# Substitutions in a minibinder against an Arsenicicoccus enzyme

The target is a maleylpyruvate isomerase family mycothiol-dependent enzyme from Arsenicicoccus.

Target sequence: MTDAPAQQHAADLALLRVESARVVATVEALGADGIRHPSMCEGWTRAHAISHLSGNARAMLNLVATVEGDPTPMYPSREERDTDIERGAAATYETLLAELRDTSQQLVDALAAMPESAMSRTAQAGNDPAAMTALTGADLPGHRLREVVWHHVDLDAGYTFADAPAKAVGRWFDEAVDDLRSDPRCPPMTLRTDERDVVAIGDGRPTVSGPRAGLLLWLVRGRPDQVTAPSPDQLPHLSPDQQEDLL

Starting binder sequence: MYRYNGMWDNLEARVRRKVSLRIFLRHRRAGRRELRRMRREGASEAEIRDYEDEVRAMLAWILDNV

Computed backbone of the complex, before any changes:
């Protein structure tokens, strides 16, 4: 359908506007000392996660340029991306907050101005020029939305997937399940959400249950706070690949 | 997911694991995209499970050889 990509783009952009404002508000509340505390991402402080969000916004402006006909690599290299994250994490709170505000707004504005002709064009996303993932113009607001919400959760500052848009949480849960079904490292289990999803992996034992948002947090960050197994020693050990799964 | 105990996670092993893991994760993401395309186009449950098994076998090979 000729309108489906534009509808996807617009729906995700509307959510992105809200979630971009919400993560900024959390960073404003954290203050200069608060951003130096650990995040959920191993080896990252909150400042690292914030710095990454600003760098990701700049990188995604390059993807916008590409789908609009000006081919631009997303990142120069993985090493330069990682170095830029460390630079931003070391900056003052005022600089870090201003960069987050400015880059987030620039990206939202660029996505809002995207012509419909760009919605079906592709760009190569990734932090390694040798191995990239194709995204369309229609995919870009949702891709940023994932970055914003997931790293907002990573700030470990009260926001969790239960606060995120339920439709997006459902989409990410389904994606996590697809990843796990294909992953030879995944132990057998059944996932039962409070929303009545039932997902069997392998022989389906044990059953792990909870709200869908809580199961998502466990699957993608290893935090079991909102999930239940028949006993604590039956909960499968998950060690998500957090840093290498980031774009 | 299972991990070996922590005495195998020295610095050199962690660096090598990260390189192999990047390759693994890129292929897993590609498999996920193909699964979603297959569902949009009406693939049967049997076709989906067969493809999942193929992806799983490829990812196991990457873990053992890359």
């Amino acid at each position: 359908m000729t309108d489906a990509p534009a509808q996807q783009h617009a729906a995700d952009l509307a959510l992105l506007r809200v979630e971009s404002a919400r993560v900024v508000a959390t960073v404003e509340a954290l203050g200069a000392d608060g951003i130096r505390h650990p995040s959920m991402c191993e080896g990252w402080t909150r400042a690292h996660a914030i710095s990454h969000l600003s760098g990701n916004a700049r990188a995604m402006l390059n993807l916008v340029a590409t789908v609009e006909g000006d081919p631009t690599p997303m990142y120069p290299s993985r090493e330069e991306r990682d170095t830029d994250i460390e630079r931003g994490a070391a900056a003052t709170y005022e600089t870090l907050l201003a960069e987050l505000r400015d880059t987030s707004q620039q990206l939202v504005d660029a996505l809002a101005a995207m012509p419909e002709s760009a919605m079906s064009r592709t760009a190569q996303a990734g932090n390694d020029p040798a191995a990239m993932t194709a995204l369309t113009g229609a995919d870009l607001p949702g891709h940023r939305l994932r970055e914003v919400v997931w790293h907002h959760v990573d700030l470990d500052a009260g926001y969790t997937f239960a606060d995120a848009p339920a439709k997006a949480v459902g989409r990410w849960f389904d994606e996590a399940v697809d990843d796990l079904r294909s992953d030879p490292r995944c132990p057998p289990m059944t996932l039962r959400t409070d929303e009545r999803d039932v997902v069997a992996i392998g022989d389906g034992r044990p059953t792990v249950s909870g709200p869908r948002a809580g199961l998502l947090l466990w699957l993608v960050r290893g935090r079991p706070d909102q999930v239940t197994a028949p006993s604590p020693d039956q909960l499968p050990h998950l060690s998500p690949d957090q840093q290498e799964d980031l774009l | 997911m299972y991990r070996y105990n922590g005495m195998w996670d020295n610095l050199e092993a962690r660096v090598r694991r990260k390189v192999s893991l990047r390759i693994f994760l890129r292929h897993r993401r590609a498999g996920r995209r193909e699964l979603r395309r297959m569902r949009r186009e009406g693939a049967s449950e049997a076709e989906i499970r067969d493809y999942e098994d193929e992806v799983r076998a490829m990812l196991a090979w990457i873990l053992d050889n890359v």

All structures and effects on binding described here are computed estimates, not measurements.

## Trial 1

Will L21R let the binder engage the target more strongly?

Prediction: Yes, more strongly. Leu21, in the binder's second helix, rests against target Asp241 and Glu244. Arginine forms a salt bridge with Asp241, which plausibly suits this acidic patch better. The binder also shifts: its Arg33 reaches target Ala131 and Met132, its Arg36 meets target Glu175, and its Arg22 leaves target Asp128. This variant becomes the current lead.

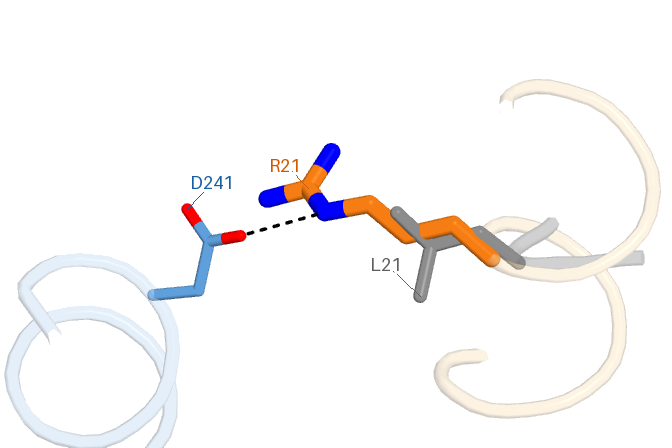
L21R beside target Asp241, with the old side chain gray, the new one orange and the target blue. Only one of the repeated predictions is pictured each time, with dashes for its possible hydrogen bonds; the text counts only contacts that most of the models share.

## Trial 2

Does R39K+L59P raise, lower or preserve binding?

Prediction: It lowers it sharply, leaving no reliable pose. In the current lead, Arg39 pairs with target Asp178, and Leu59 touches target Pro184. Lysine keeps the charge with less reach, while proline probably distorts the third helix. Either could be responsible.

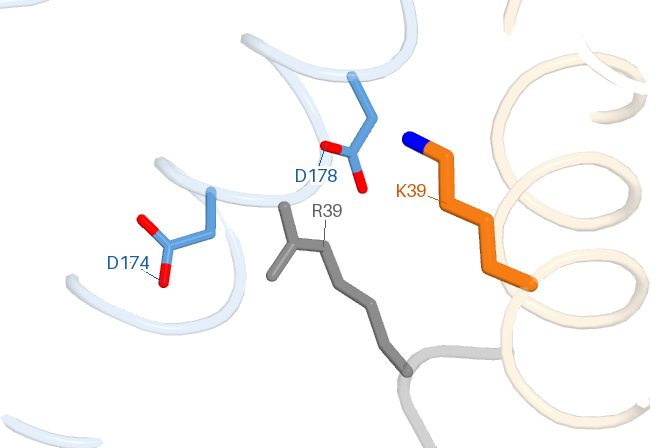
R39K overlaid on the earlier pose, near target Asp174 and Asp178.

## Trial 3

Is binding impaired by R32N+R49Y?

Prediction: Yes, severely, and the binder cannot be placed with confidence. Binder Arg32 forms a salt bridge with target Asp179 that short, neutral asparagine cannot reproduce. Replacing binder Arg49 might ease repulsion from target Arg181, but any such benefit is outweighed.

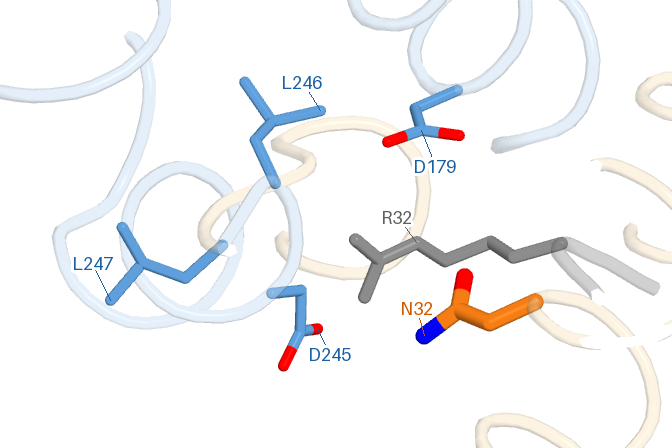
R32N on the earlier pose, near target Asp179, Asp245 and Leu246.

## Trial 4

How does R28N+R56W affect the bound state?

Prediction: It is greatly destabilised, and no clear arrangement emerges. Both binder arginines hold target Asp183: Arg28 through a salt bridge, Arg56 through a hydrogen bond to its backbone. Removing them together probably loosens the grip on this loop.

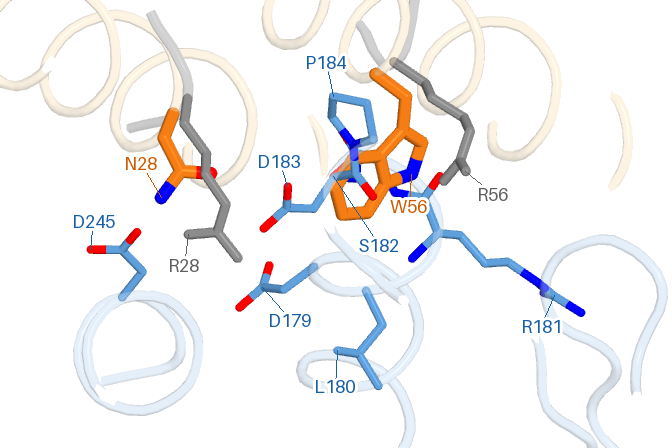
R28N+R56W on the earlier pose, with target Asp179 through Pro184.

## Trial 5

Does F24Q+A60Y+L63V strengthen binding?

Prediction: No, binding gets much weaker, and the pose becomes uncertain. Binder Phe24, Ala60 and Leu63 all touch the ring of target Pro184. Glutamine adds polarity, tyrosine adds bulk and valine shortens the reach, any of which could spoil this nonpolar fit.

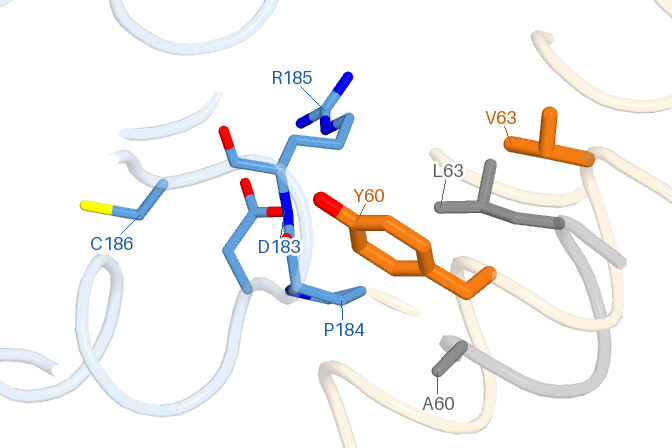
A60Y and L63V on the earlier pose, with target Asp183 through Cys186.

## Trial 6

Will E45D help the binder hold the target more tightly?

Prediction: No, it holds far less tightly, with no dependable pose. Glu45, in the binder's third helix, has no lasting target contact, so the contacts do not explain this. Aspartate's lower helix propensity is one possible cause.

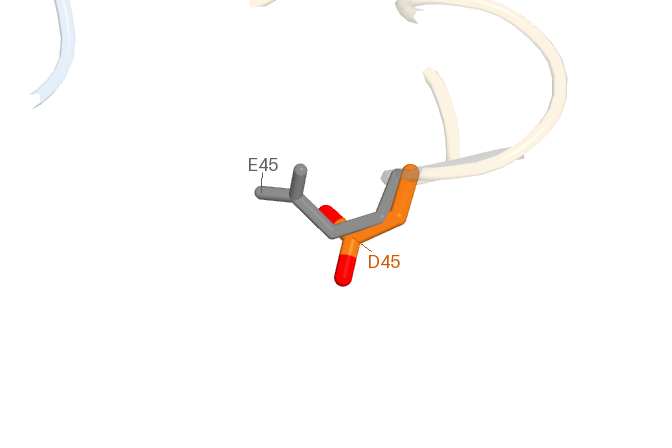
E45D on the earlier pose, with no target residue close enough to draw.

## Trial 7

Is binding raised, lowered or preserved by R28M+R33K?

Prediction: It is lowered substantially, and the binder's placement is unresolved. Methionine cannot keep the salt bridge from binder Arg28 to target Asp183. Lysine may also miss the hydrogen bond from binder Arg33 to the backbone of target Met132. The two effects cannot be separated.

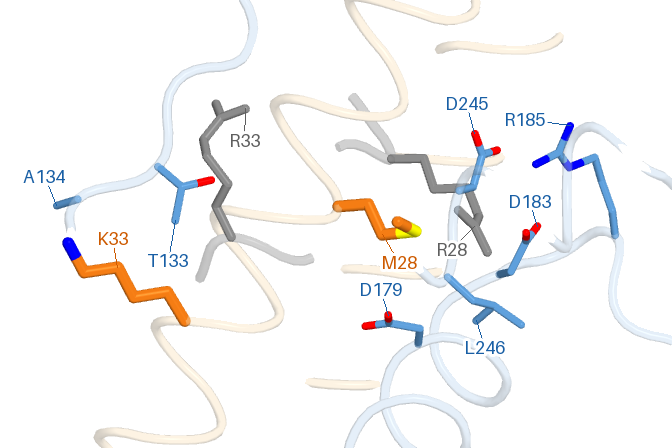
R28M+R33K with target Thr133, Asp179, Asp183 and Arg185.

## Trial 8

Does V19P+R26I impair binding?

Prediction: Not at all; it is enhanced. Neither binder position touches the target steadily before or after, and binder Phe24 loses contact with target Pro184, so the contacts leave the gain unexplained. Proline might stiffen the loop before the second helix. Both substitutions join the current lead.

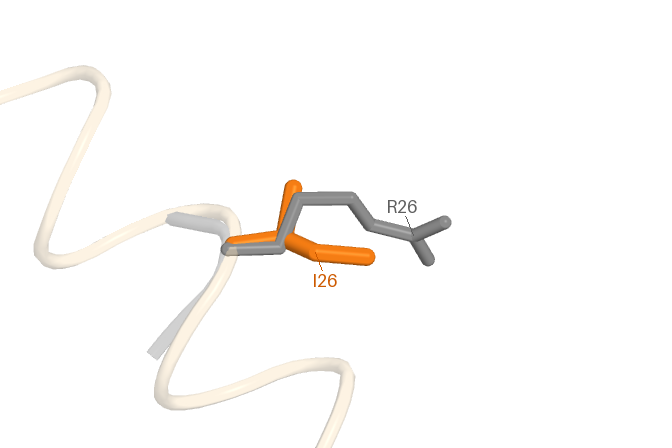
R26I, with no target residue near enough to show.

## Trial 9

What is the impact of L63S on the bound state?

Prediction: It is strongly destabilised. Leu63, in the binder's third helix, lies against target Pro184, whereas small, polar serine makes no steady contact. Binder Arg28 newly touches target Asp241, but this apparently cannot make up for the lost nonpolar packing.

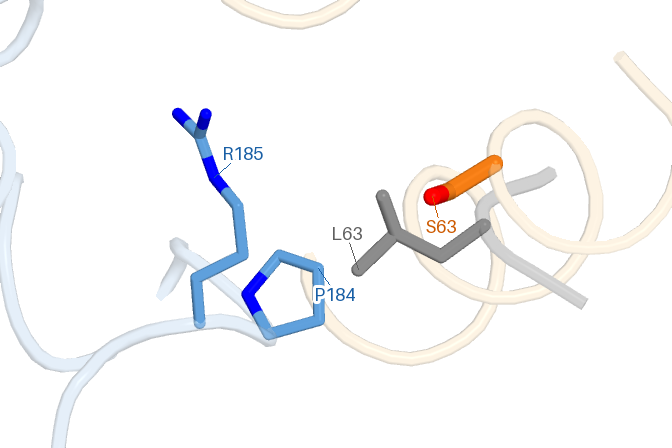
L63S with target Pro184 and Arg185.

## Trial 10

Is binding strengthened by R32E?

Prediction: No, it gets far weaker, and no convincing pose remains. Binder Arg32 pairs with target Asp179 and donates a hydrogen bond to the backbone of target Asp245. Glutamate can do neither and is probably repelled by these acidic residues.

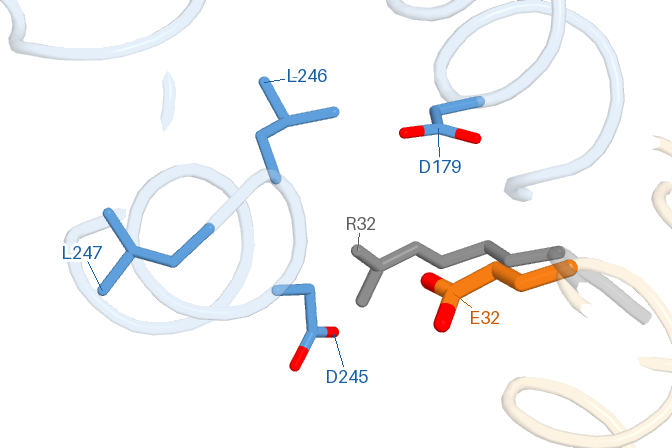
R32E on the earlier pose, near target Asp179 and Asp245.

## Trial 11

Will E52W+R56H+A60M make the binder engage more strongly?

Prediction: No, much less strongly, with the pose in doubt. Along the binder's third helix, Glu52 forms a salt bridge with target Arg181, Arg56 hydrogen-bonds to the target backbone at Arg181 and Asp183, and Ala60 meets target Pro184. The replacements probably sacrifice these polar links and may crowd the surface.

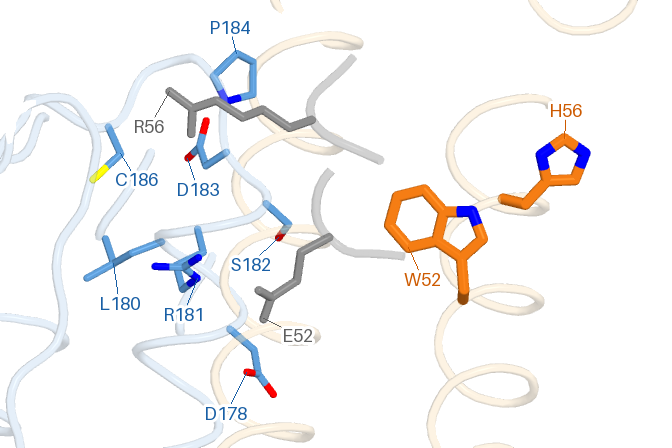
E52W and R56H on the earlier pose, with target Asp178 and Leu180 through Pro184.

## Trial 12

Does M7L+D9E+R29H raise, lower or preserve binding?

Prediction: It raises it. Binder Arg29 pairs with target Asp128 and touches target Ala131. Histidine trades that salt bridge for hydrogen bonds to target Thr133 and the backbones of Ala131 and Met132. Its compact ring may fit this loop better, although the two first-helix substitutions, which make no steady target contact, could contribute. All three enter the current lead.

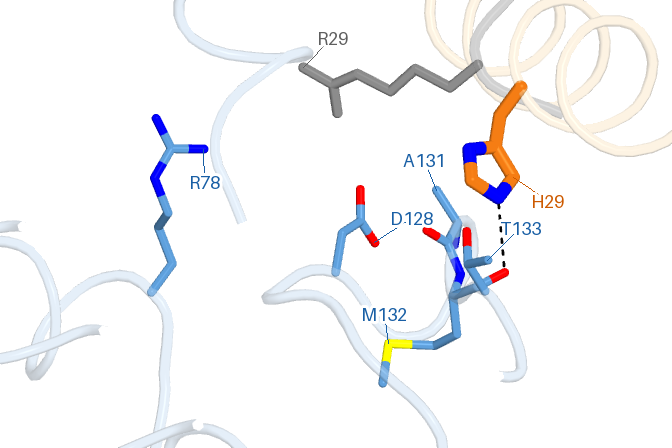
R29H with target Asp128, Ala131, Met132 and Thr133.

## Trial 13

Is binding impaired by L35T+R49D+L59S?

Prediction: Yes, heavily. Binder Thr35 meets target Asp178, which leucine only grazes, while binder Asp49 loses arginine's contact with target Arg181. Binder Ser59 still touches target Pro184 but offers less nonpolar surface than leucine. Losing two leucines may weaken packing, despite new hydrogen bonds from binder Arg28, though no single cause is isolated.

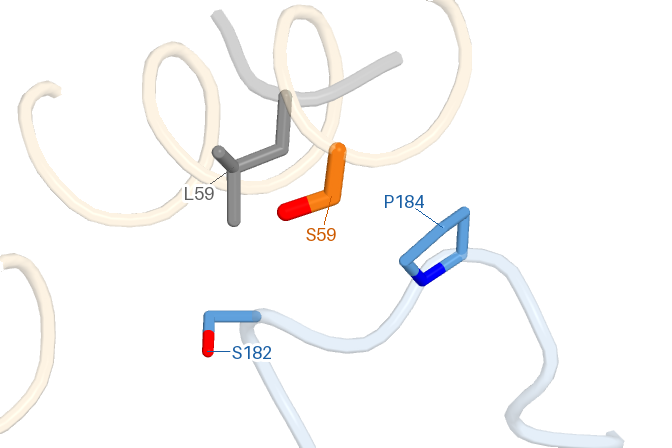
L59S with target Ser182 and Pro184.

## Trial 14

How would you characterise the effect of E52Y on the bound state?

Prediction: It is greatly destabilised, with no trustworthy pose. Binder Glu52 sits near the like charge of target Asp178 but pairs with target Arg181. Bulky, neutral tyrosine cannot form that salt bridge, which may matter more than any relief from repulsion.

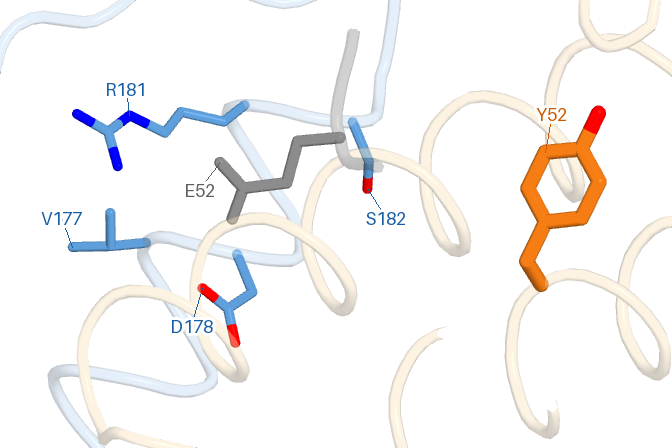
E52Y on the earlier pose, near target Asp178, Arg181 and Ser182.

## Trial 15

Does I26Q+R39L+R56Y strengthen binding?

Prediction: No, it gets much weaker, and the binder finds no clear position. In the current lead, Ile26 now touches target Ala130, Arg39 pairs with target Asp178, and Arg56 bonds to the target backbone at Arg181 and Asp183. Losing both arginines is a plausible cause, though polar glutamine may play a part.

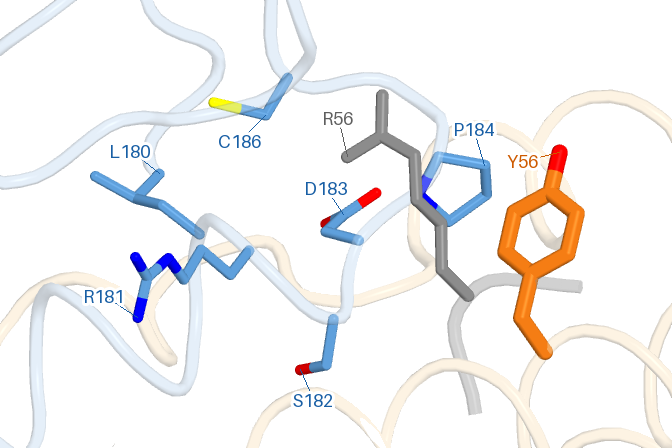
R56Y on the earlier pose, with target Leu180 through Pro184.

## Trial 16

Will I26L+H29E let the binder grip the target more strongly?

Prediction: No, less strongly. Binder Leu26 only brushes target Ala130, and binder Glu29 loses histidine's hydrogen bonds to target Ala131, Met132 and Thr133. Both substitutions seem to loosen the hold on this loop, and neither is kept.

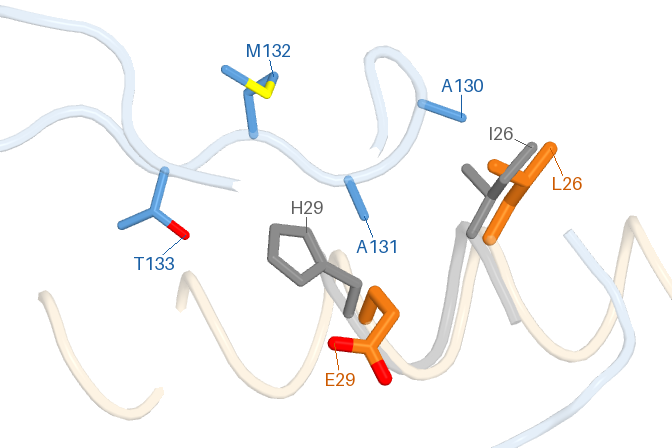
I26L+H29E with target Ala130 through Thr133.

## What does this target want from a binder?

The best design comes from trial 12 and carries M7L+D9E+V19P+L21R+R26I+R29H. It is predicted to bind far better than the starting binder, with a confidently modelled interface.

Final binder sequence: MYRYNGLWENLEARVRRKPSRRIFLIHRHAGRRELRRMRREGASEAEIRDYEDEVRAMLAWILDNV

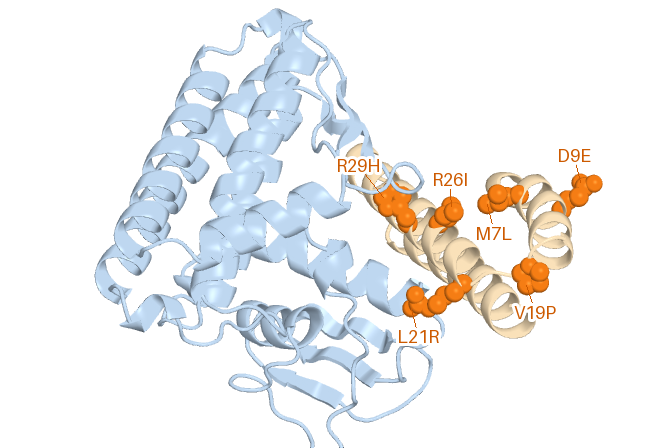
The final complex, with the target pale blue, the binder pale orange and the substituted side chains as orange spheres.

On the binder's second helix, the predictions favor arginines facing acidic target residues. The clearest case is Arg32 against target Asp179, while support for Arg28 and Arg39, which pair with target Glu244 and Asp178 in the final model, comes only from combined substitutions. Binder Arg21 is also favored, although its salt bridge to target Asp241 does not persist. Against the target loop from Ala130 to Thr133, nonpolar Ile26 and hydrogen-bonding His29 appear well suited.

On the binder's third helix, the predictions favor Glu52 opposite target Arg181, Arg56 bonding to the target backbone, and nonpolar Leu59, Ala60 and Leu63 against target Pro184 and Arg185.

They disfavor charge reversal at binder position 32, tyrosine at 52 and serine at 63, and probably proline within a helix. Even a conservative substitution away from the contacts, such as E45D, can carry a large predicted cost.